# Nanobody mutants against a Thermoprotei DUF424 family protein

Target, a DUF424 family protein from Thermoprotei: MYAYVKKYYEGGDVVVLAVCDEEVLGKVLREGEVVLDISKEFFNGFKTHVDDIPYLLEGAVSAVLVGDNVVRKAIEAGYIHPEAVLTVCNVPYAYFVKI

Starting nanobody (numbered sequentially, not by an antibody scheme): QVQLQESGGGLVQAGGSLRLSCAASGGSLSFFHTAWFRQAPGKAREFAAGISWNGSSTDYEDSVKGRFTISRDNAKNTMYLQMNSLKPEDTAVYYCAAAFPIFRGLGRIEEQAAYWGKGTQVTVSS

Folding the sequences together gives this model.
Amino acid sequence: MYAYVKKYYEGGDVVVLAVCDEEVLGKVLREGEVVLDISKEFFNGFKTHVDDIPYLLEGAVSAVLVGDNVVRKAIEAGYIHPEAVLTVCNVPYAYFVKI
Amino acid sequence: QVQLQESGGGLVQAGGSLRLSCAASGGSLSFFHTAWFRQAPGKAREFAAGISWNGSSTDYEDSVKGRFTISRDNAKNTMYLQMNSLKPEDTAVYYCAAAFPIFRGLGRIEEQAAYWGKGTQVTVSS
């Protein structure tokens, strides 16, 4: 199980971590008025195993996550409340901002 | 934590101009789609203008096209709204908003915005 990760820095800090499952990268998903755009420009940084995601999230001020595997890893690690998860075309997504 | 602060509102005569600023702190605006929304007295808040996170696209509500120009200066971490040829119907509280760039349609930022400013009043007298 692999994910794509892109880090966005301010100074030396990762202020946004963009993470998506390998299988959803580049997809545009439409449900009603919502269009989820999992663009390569925003998400395509490096590829890593989904087991690495909890460690990457630890270092990030905020994150946006798309896909079953990356969202599950974020929930298991305590970064995303299950009730905060949203879906488009049965693809889950969530985000958080640390204080 | 990203905080958004609007400025530049005020009272202006019809036909006049104003430039609104939305300054961000605690994070870069270049990581987000950003937009201006406005809420006239007694009306729902509505999209006015938006700019994509990478600057590749802009969008405007039909009633402001040709009169308003959205721009962003990433070095100053500030978004702007240049408002020309102002009309009394432009009177509103103007809000800046930011959303993660995972959604298309800049007018949909309102439903998915991660950050909102407190708003700045623009009043256009006849």

All structures and effects here come from computational predictions of each complex, and none has been measured.

## P to L at position 101

In the starting design, which is the initial parent, CDR3 residue P101 rests against target F42. Mutating it to leucine has a strongly negative predicted effect, and the mutant is dropped. No reliable bound arrangement emerges, so there are no new contacts to interpret. Proline restricts the backbone, and losing it may disturb the shape of the loop.

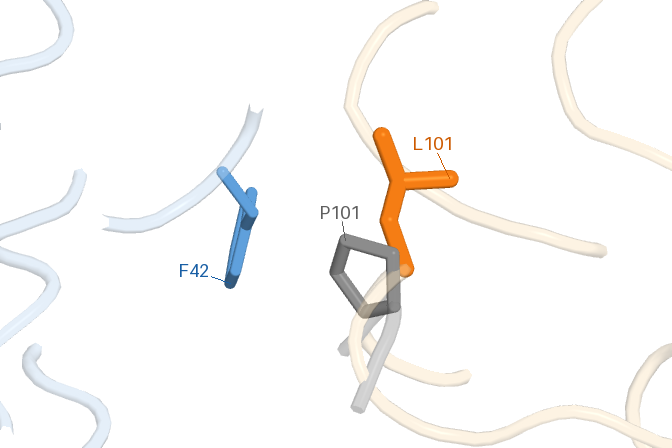
P to L at position 101 beside target F42, with the old side chain in gray, the new one in orange and target residues in blue. In every panel, a dashed line is a polar contact in that particular model; a bond that most other predictions lack is treated as absent in the text.

## P to M at position 101

Methionine, which is flexible and unbranched, replaces the same proline next to target F42. Predicted binding is much weaker, so the parent stays. Again the complex cannot be modelled with confidence. Leucine's branching is therefore unlikely to be the whole problem, and hydrophobicity alone does not seem to substitute for the compact proline ring.

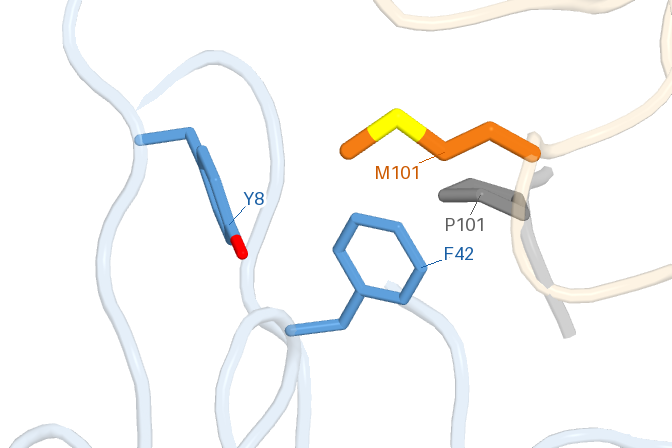
P to M at position 101, with target Y8 and F42.

## S to R at position 56

S56, in the nanobody's CDR2, has no consistent contact with the target. Arginine here is predicted to stabilize the complex, and this mutant becomes the parent. R56 only brushes target E41, while nanobody F103 gains contact with target Y95. A long, positive side chain near an acidic residue probably adds electrostatic attraction, and later models that retain R56 show a salt bridge to E41.

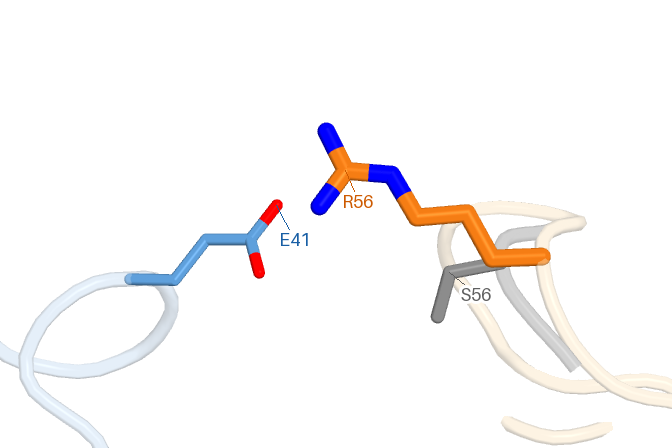
S to R at position 56, with target E41.

## P to R at position 101

On the parent carrying R56, a charged arginine replaces the proline that meets target F42. The mutation is predicted to destabilize the complex severely and is not kept. As with leucine and methionine, the binder finds no dependable placement. All three replacements are larger than proline and free the backbone, so either crowding or lost loop geometry could be responsible.

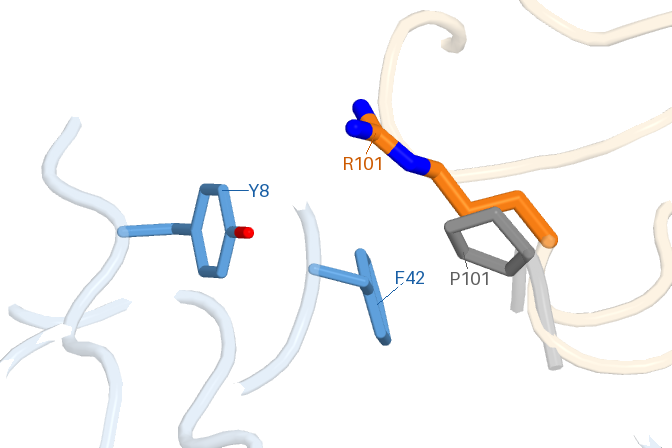
P to R at position 101, with target Y8 and F42.

## F to L at position 103

The parent's F103, in CDR3, lies against target V34, L36, Y93 and Y95. With leucine in its place, predicted binding is stronger, and the mutation is carried forward. L103 keeps only the L36 contact, but nanobody R108 recovers the salt bridge to target E33 seen in the starting design. The local contacts do not explain the gain. One possibility is that a smaller hydrophobic residue lets the rest of the loop settle more comfortably.

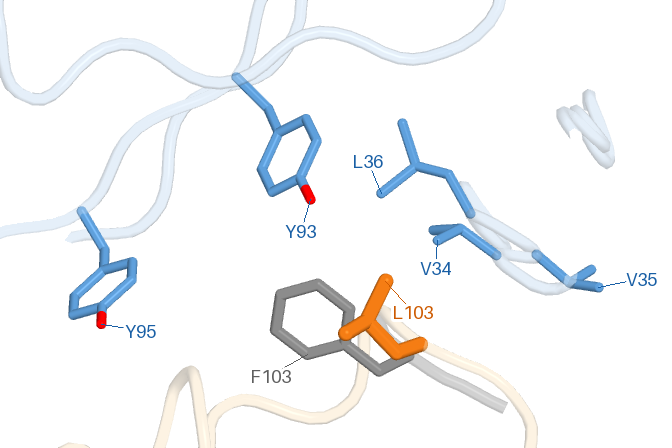
F to L at position 103, with target V34, V35, L36, Y93 and Y95.

## Q to G at position 112

CDR3 residue Q112 touches target L86 and Y93 and forms a hydrogen bond with the latter. Removing its side chain leaves predicted binding essentially unchanged, and the parent is retained. G112 makes only glancing contact with target Y95, while nanobody E111 gains a backbone-mediated hydrogen bond to that tyrosine. Either the new bond compensates, or the glutamine contributes little to begin with.

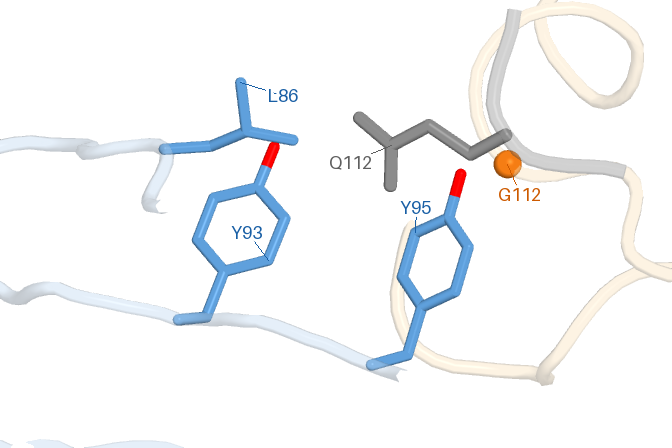
Q to G at position 112, with target L86, Y93 and Y95.

## W to H at position 53

W53 in CDR2 spreads its indole ring across target Y8, E41 and F42. The predicted effect of histidine is sharply negative, so tryptophan stays. H53 does little more than graze E41, and the salt bridge between nanobody R108 and target E33 disappears too. The smaller, more polar ring probably cannot cover this aromatic patch.

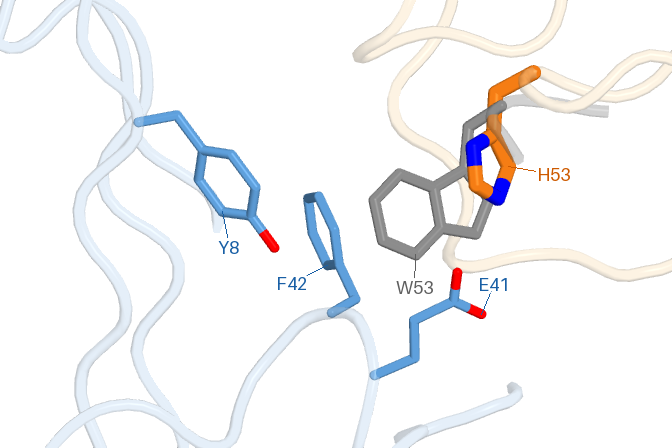
W to H at position 53, with target Y8, E41 and F42.

## G to S at position 26, G to V at position 27 and Y to F at position 115

In the parent, CDR1 residues G26 and G27 skim target E10 and V15, and Y115 in CDR3 leans on target V97. Together the mutations have a neutral predicted effect and are not adopted.

S26 remains marginal, V27 sits against target V15, and F115 preserves the V97 contact, which evidently needs no hydroxyl. Elsewhere, nanobody Q112 gains a backbone-mediated hydrogen bond to target Y95, while nanobody W53 loses contact with target Y8. Gains and losses may cancel, but the individual effects cannot be separated.

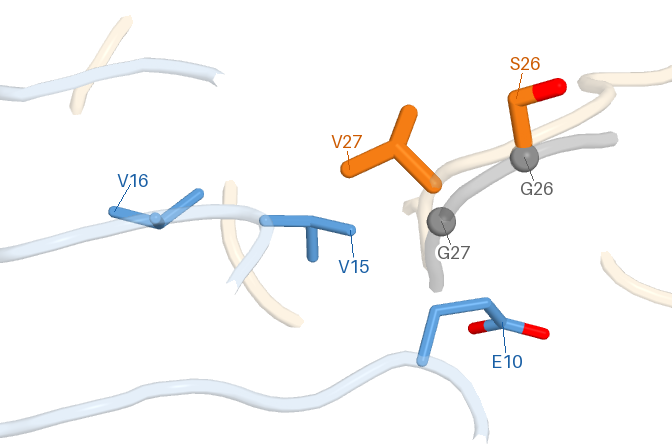
G to V at position 27 and G to S at position 26, with target E10, V15 and V16.

## R to W at position 56, I to S at position 102 and Y to A at position 115

The parent's R56 forms a salt bridge with target E41, and its Y115 touches target V97. Its I102, in CDR3, nestles among target L36, F43, V64 and Y93 and makes a backbone-to-backbone hydrogen bond with target D37. Predicted binding is far weaker for this mutant, which is discarded.

The modelled position of the binder is too uncertain to assign contacts. The mutations remove a charge pair, put a small polar residue in a hydrophobic site and strip away an aromatic ring. Any of these could contribute, and none can be singled out.

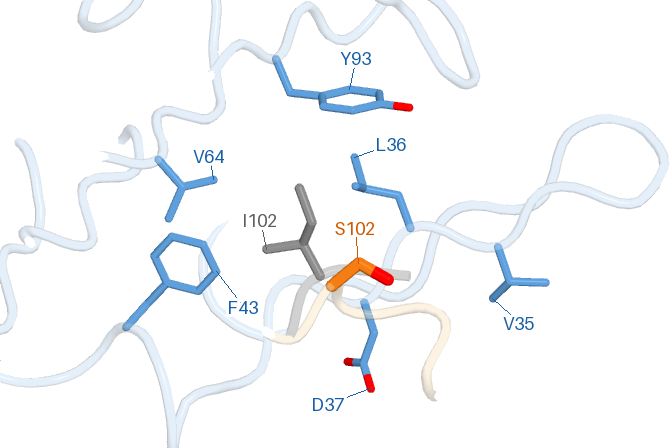
I to S at position 102, overlaid on the parent's pose, with target V35, L36, D37, F43, V64 and Y93.

## G to K at position 26

Nanobody G26 lies at the fringe of the interface, just reaching target E10 and V15. Lysine makes no appreciable difference to predicted binding, and the parent stands. K26 forms no lasting target contact, although nanobody Q112 again picks up a backbone-mediated hydrogen bond to target Y95. The lysine likely stays in solvent, so placing a positive charge near E10 does not by itself create a salt bridge.

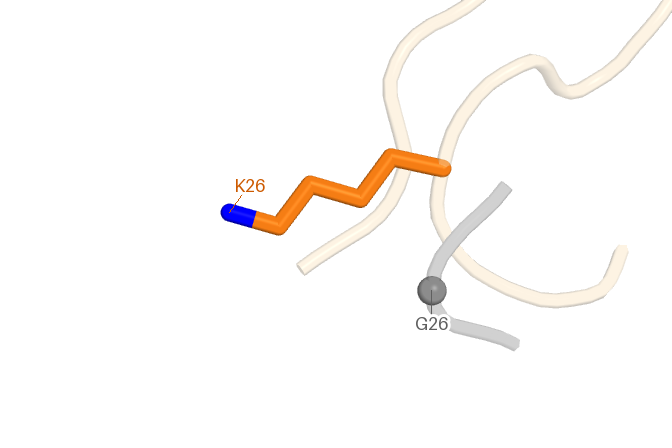
G to K at position 26, with no target residue near enough to be drawn.

## F to Y at position 32, I to V at position 102 and Q to E at position 112

In the parent, CDR1 residue F32 contacts target V16, I102 occupies the hydrophobic site around target L36, F43, V64 and Y93, and Q112 meets target L86 and Y93. The predicted stability of the complex is about the same after these mutations, so they are not carried forward.

Y32 still touches target V16. V102 holds the backbone bond to target D37 and contacts L36, F42, F43, V64 and Y95. E112 keeps the glutamine's contacts and adds a hydrogen bond to target Y95. Each replacement resembles the original in shape, which may be why the set is tolerated.

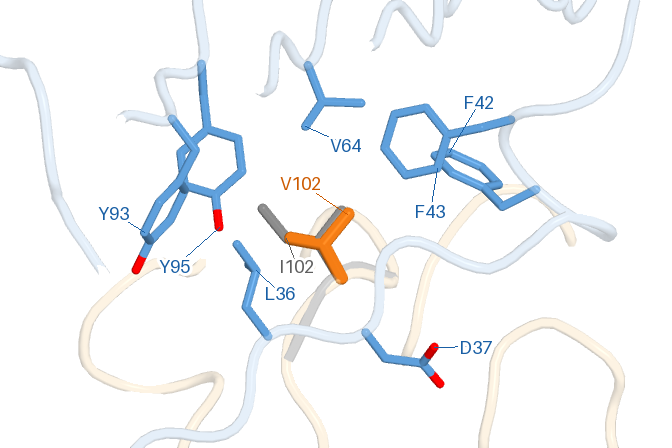
I to V at position 102, with target L36, D37, F42, F43, V64, Y93 and Y95.

## F to I at position 32

Isoleucine replaces the nanobody's F32, whose ring lies against target V16. This is predicted to destabilize the complex greatly, and the parent is kept.

The binder shifts, leaving I32 in faint contact with target Y95. Nanobody S28 and S30 form hydrogen bonds to target E10, but nanobody F31 loses target Y9, and nanobody F100 loses target V16 and S62. Since tyrosine is tolerated in the preceding mutant, an aromatic ring here may help position the neighboring binding residues.

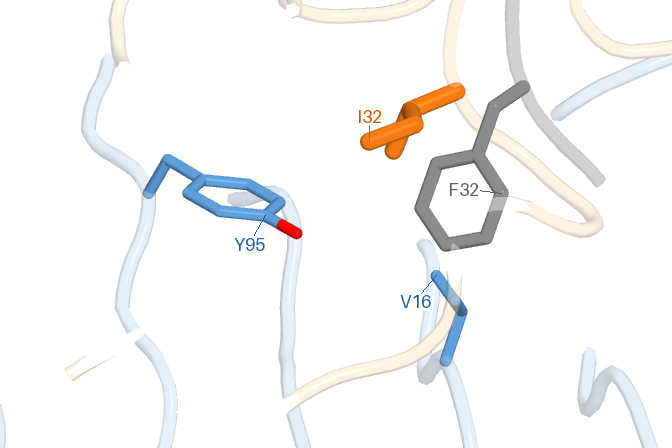
F to I at position 32, with target V16 and Y95.

## F to G at position 31

F31 in CDR1 covers target strand residues Y8, Y9, V15 and V16. Glycine makes predicted binding much weaker and is rejected. G31 only just reaches target Y8 and F42, and a new contact between nanobody S28 and target E10 does not make up the difference. The likely cause is the loss of a large buried nonpolar surface, perhaps along with added loop flexibility.

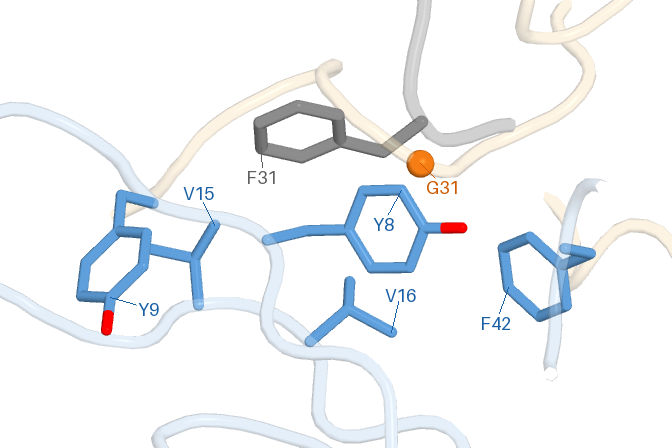
F to G at position 31, with target Y8, Y9, V15, V16 and F42.

## G to N at position 105, Q to E at position 112 and A to L at position 114

All of these lie in CDR3. The parent's G105 has no stable target contact, Q112 touches target L86 and hydrogen-bonds to target Y93, and A114 scarcely reaches target V97. The combined predicted effect is positive, and the mutant becomes the new parent.

N105 lightly touches target E33. E112 keeps the Y93 hydrogen bond and lies against target Y93 and Y95, while L114 extends over target Y95 and V97. Added hydrophobic burial by leucine is a plausible explanation, especially as E112 also occurs in a neutral mutant. However, none of these mutations is tested alone, so the gain belongs to the set.

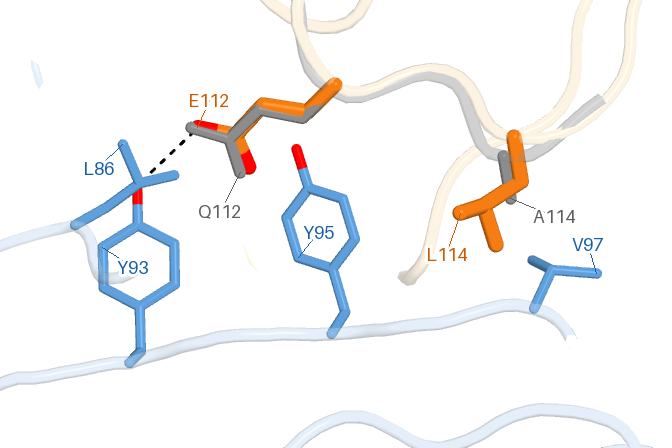
Q to E at position 112 and A to L at position 114, with target L86, Y93, Y95 and V97.

## F to S at position 100

CDR3 residue F100 fills a mostly nonpolar site formed by target V16, S62, A63, V64 and Y95. Serine is predicted to destabilize the complex markedly, so phenylalanine remains.

S100 contacts only target Y95, forming a hydrogen bond with it. Nanobody I102 trades target Y93 for F42 and Y95, while nanobody F31 and F32 lose target Y9 and V16, respectively. The hydrogen bond apparently cannot replace a buried ring that may also support CDR1.

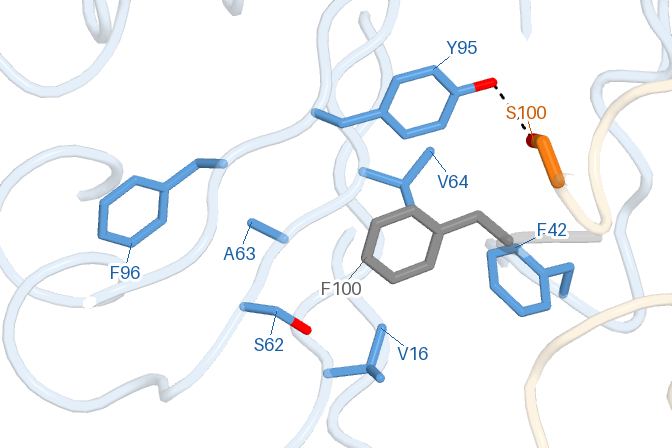
F to S at position 100, with target V16, F42, S62, A63, V64, Y95 and F96.

## I to V at position 102

Valine is now the sole mutation, replacing the isoleucine that contacts target L36, F43, V64 and Y93. The predicted effect is negligible, and the parent keeps I102. V102 gives up V64 and Y93 but retains L36, F43 and the backbone bond to target D37, while nanobody E112 gains contact with target L86. A slightly shorter branched hydrophobic side chain seems sufficient here.

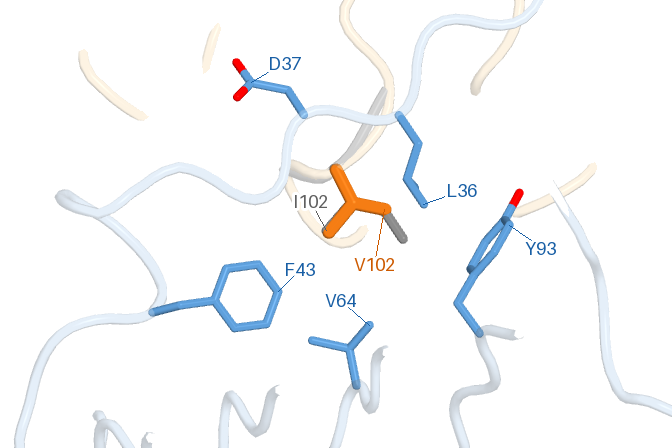
I to V at position 102, with target L36, D37, F43, V64 and Y93.

## The resulting design and the target's preferences

The best design overall carries S to R at position 56, F to L at position 103, G to N at position 105, Q to E at position 112 and A to L at position 114. Its interface is modelled with confidence, and its predicted binding is much stronger than that of the starting nanobody.

Final sequence: QVQLQESGGGLVQAGGSLRLSCAASGGSLSFFHTAWFRQAPGKAREFAAGISWNGRSTDYEDSVKGRFTISRDNAKNTMYLQMNSLKPEDTAVYYCAAAFPILRNLGRIEEEALYWGKGTQVTVSS

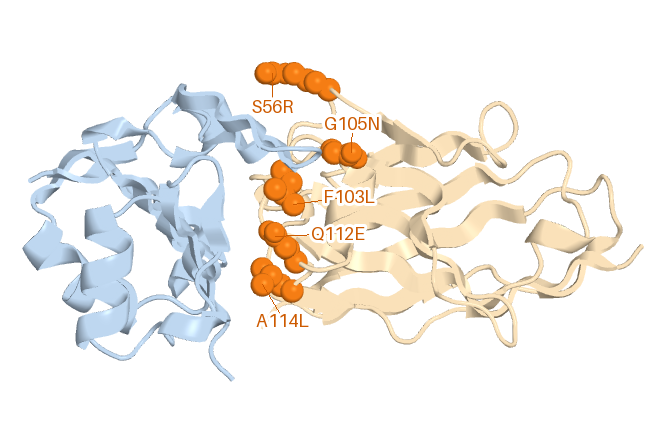
The whole final complex, with the target in pale blue, the nanobody in pale orange and side chains that differ from the start as orange spheres.

The predictions favor large aromatic side chains over the target's nonpolar surface: nanobody F31 against target Y8, Y9, V15 and V16, W53 against target Y8 and F42, and F100 against target V16, V64 and Y95. Nanobody position 32 appears to need an aromatic ring too. In CDR3 they favor proline at 101, isoleucine or valine at 102, and leucine over phenylalanine at 103. Leucine at 114 is promising, though only tested in combination.

Around this core, the models pair nanobody R56, R104 and R108 with target E41, D37 and E33, respectively, and bond the backbones of nanobody I102 and R104 to target D37 and V35. Of these arginines, only R56 has its predicted benefit isolated. Nanobody positions 26 and 112 appear permissive. The changes to avoid, on these predictions, are shrinking the aromatic anchors at 31, 53 and 100, putting isoleucine at 32, and replacing P101 with a larger residue.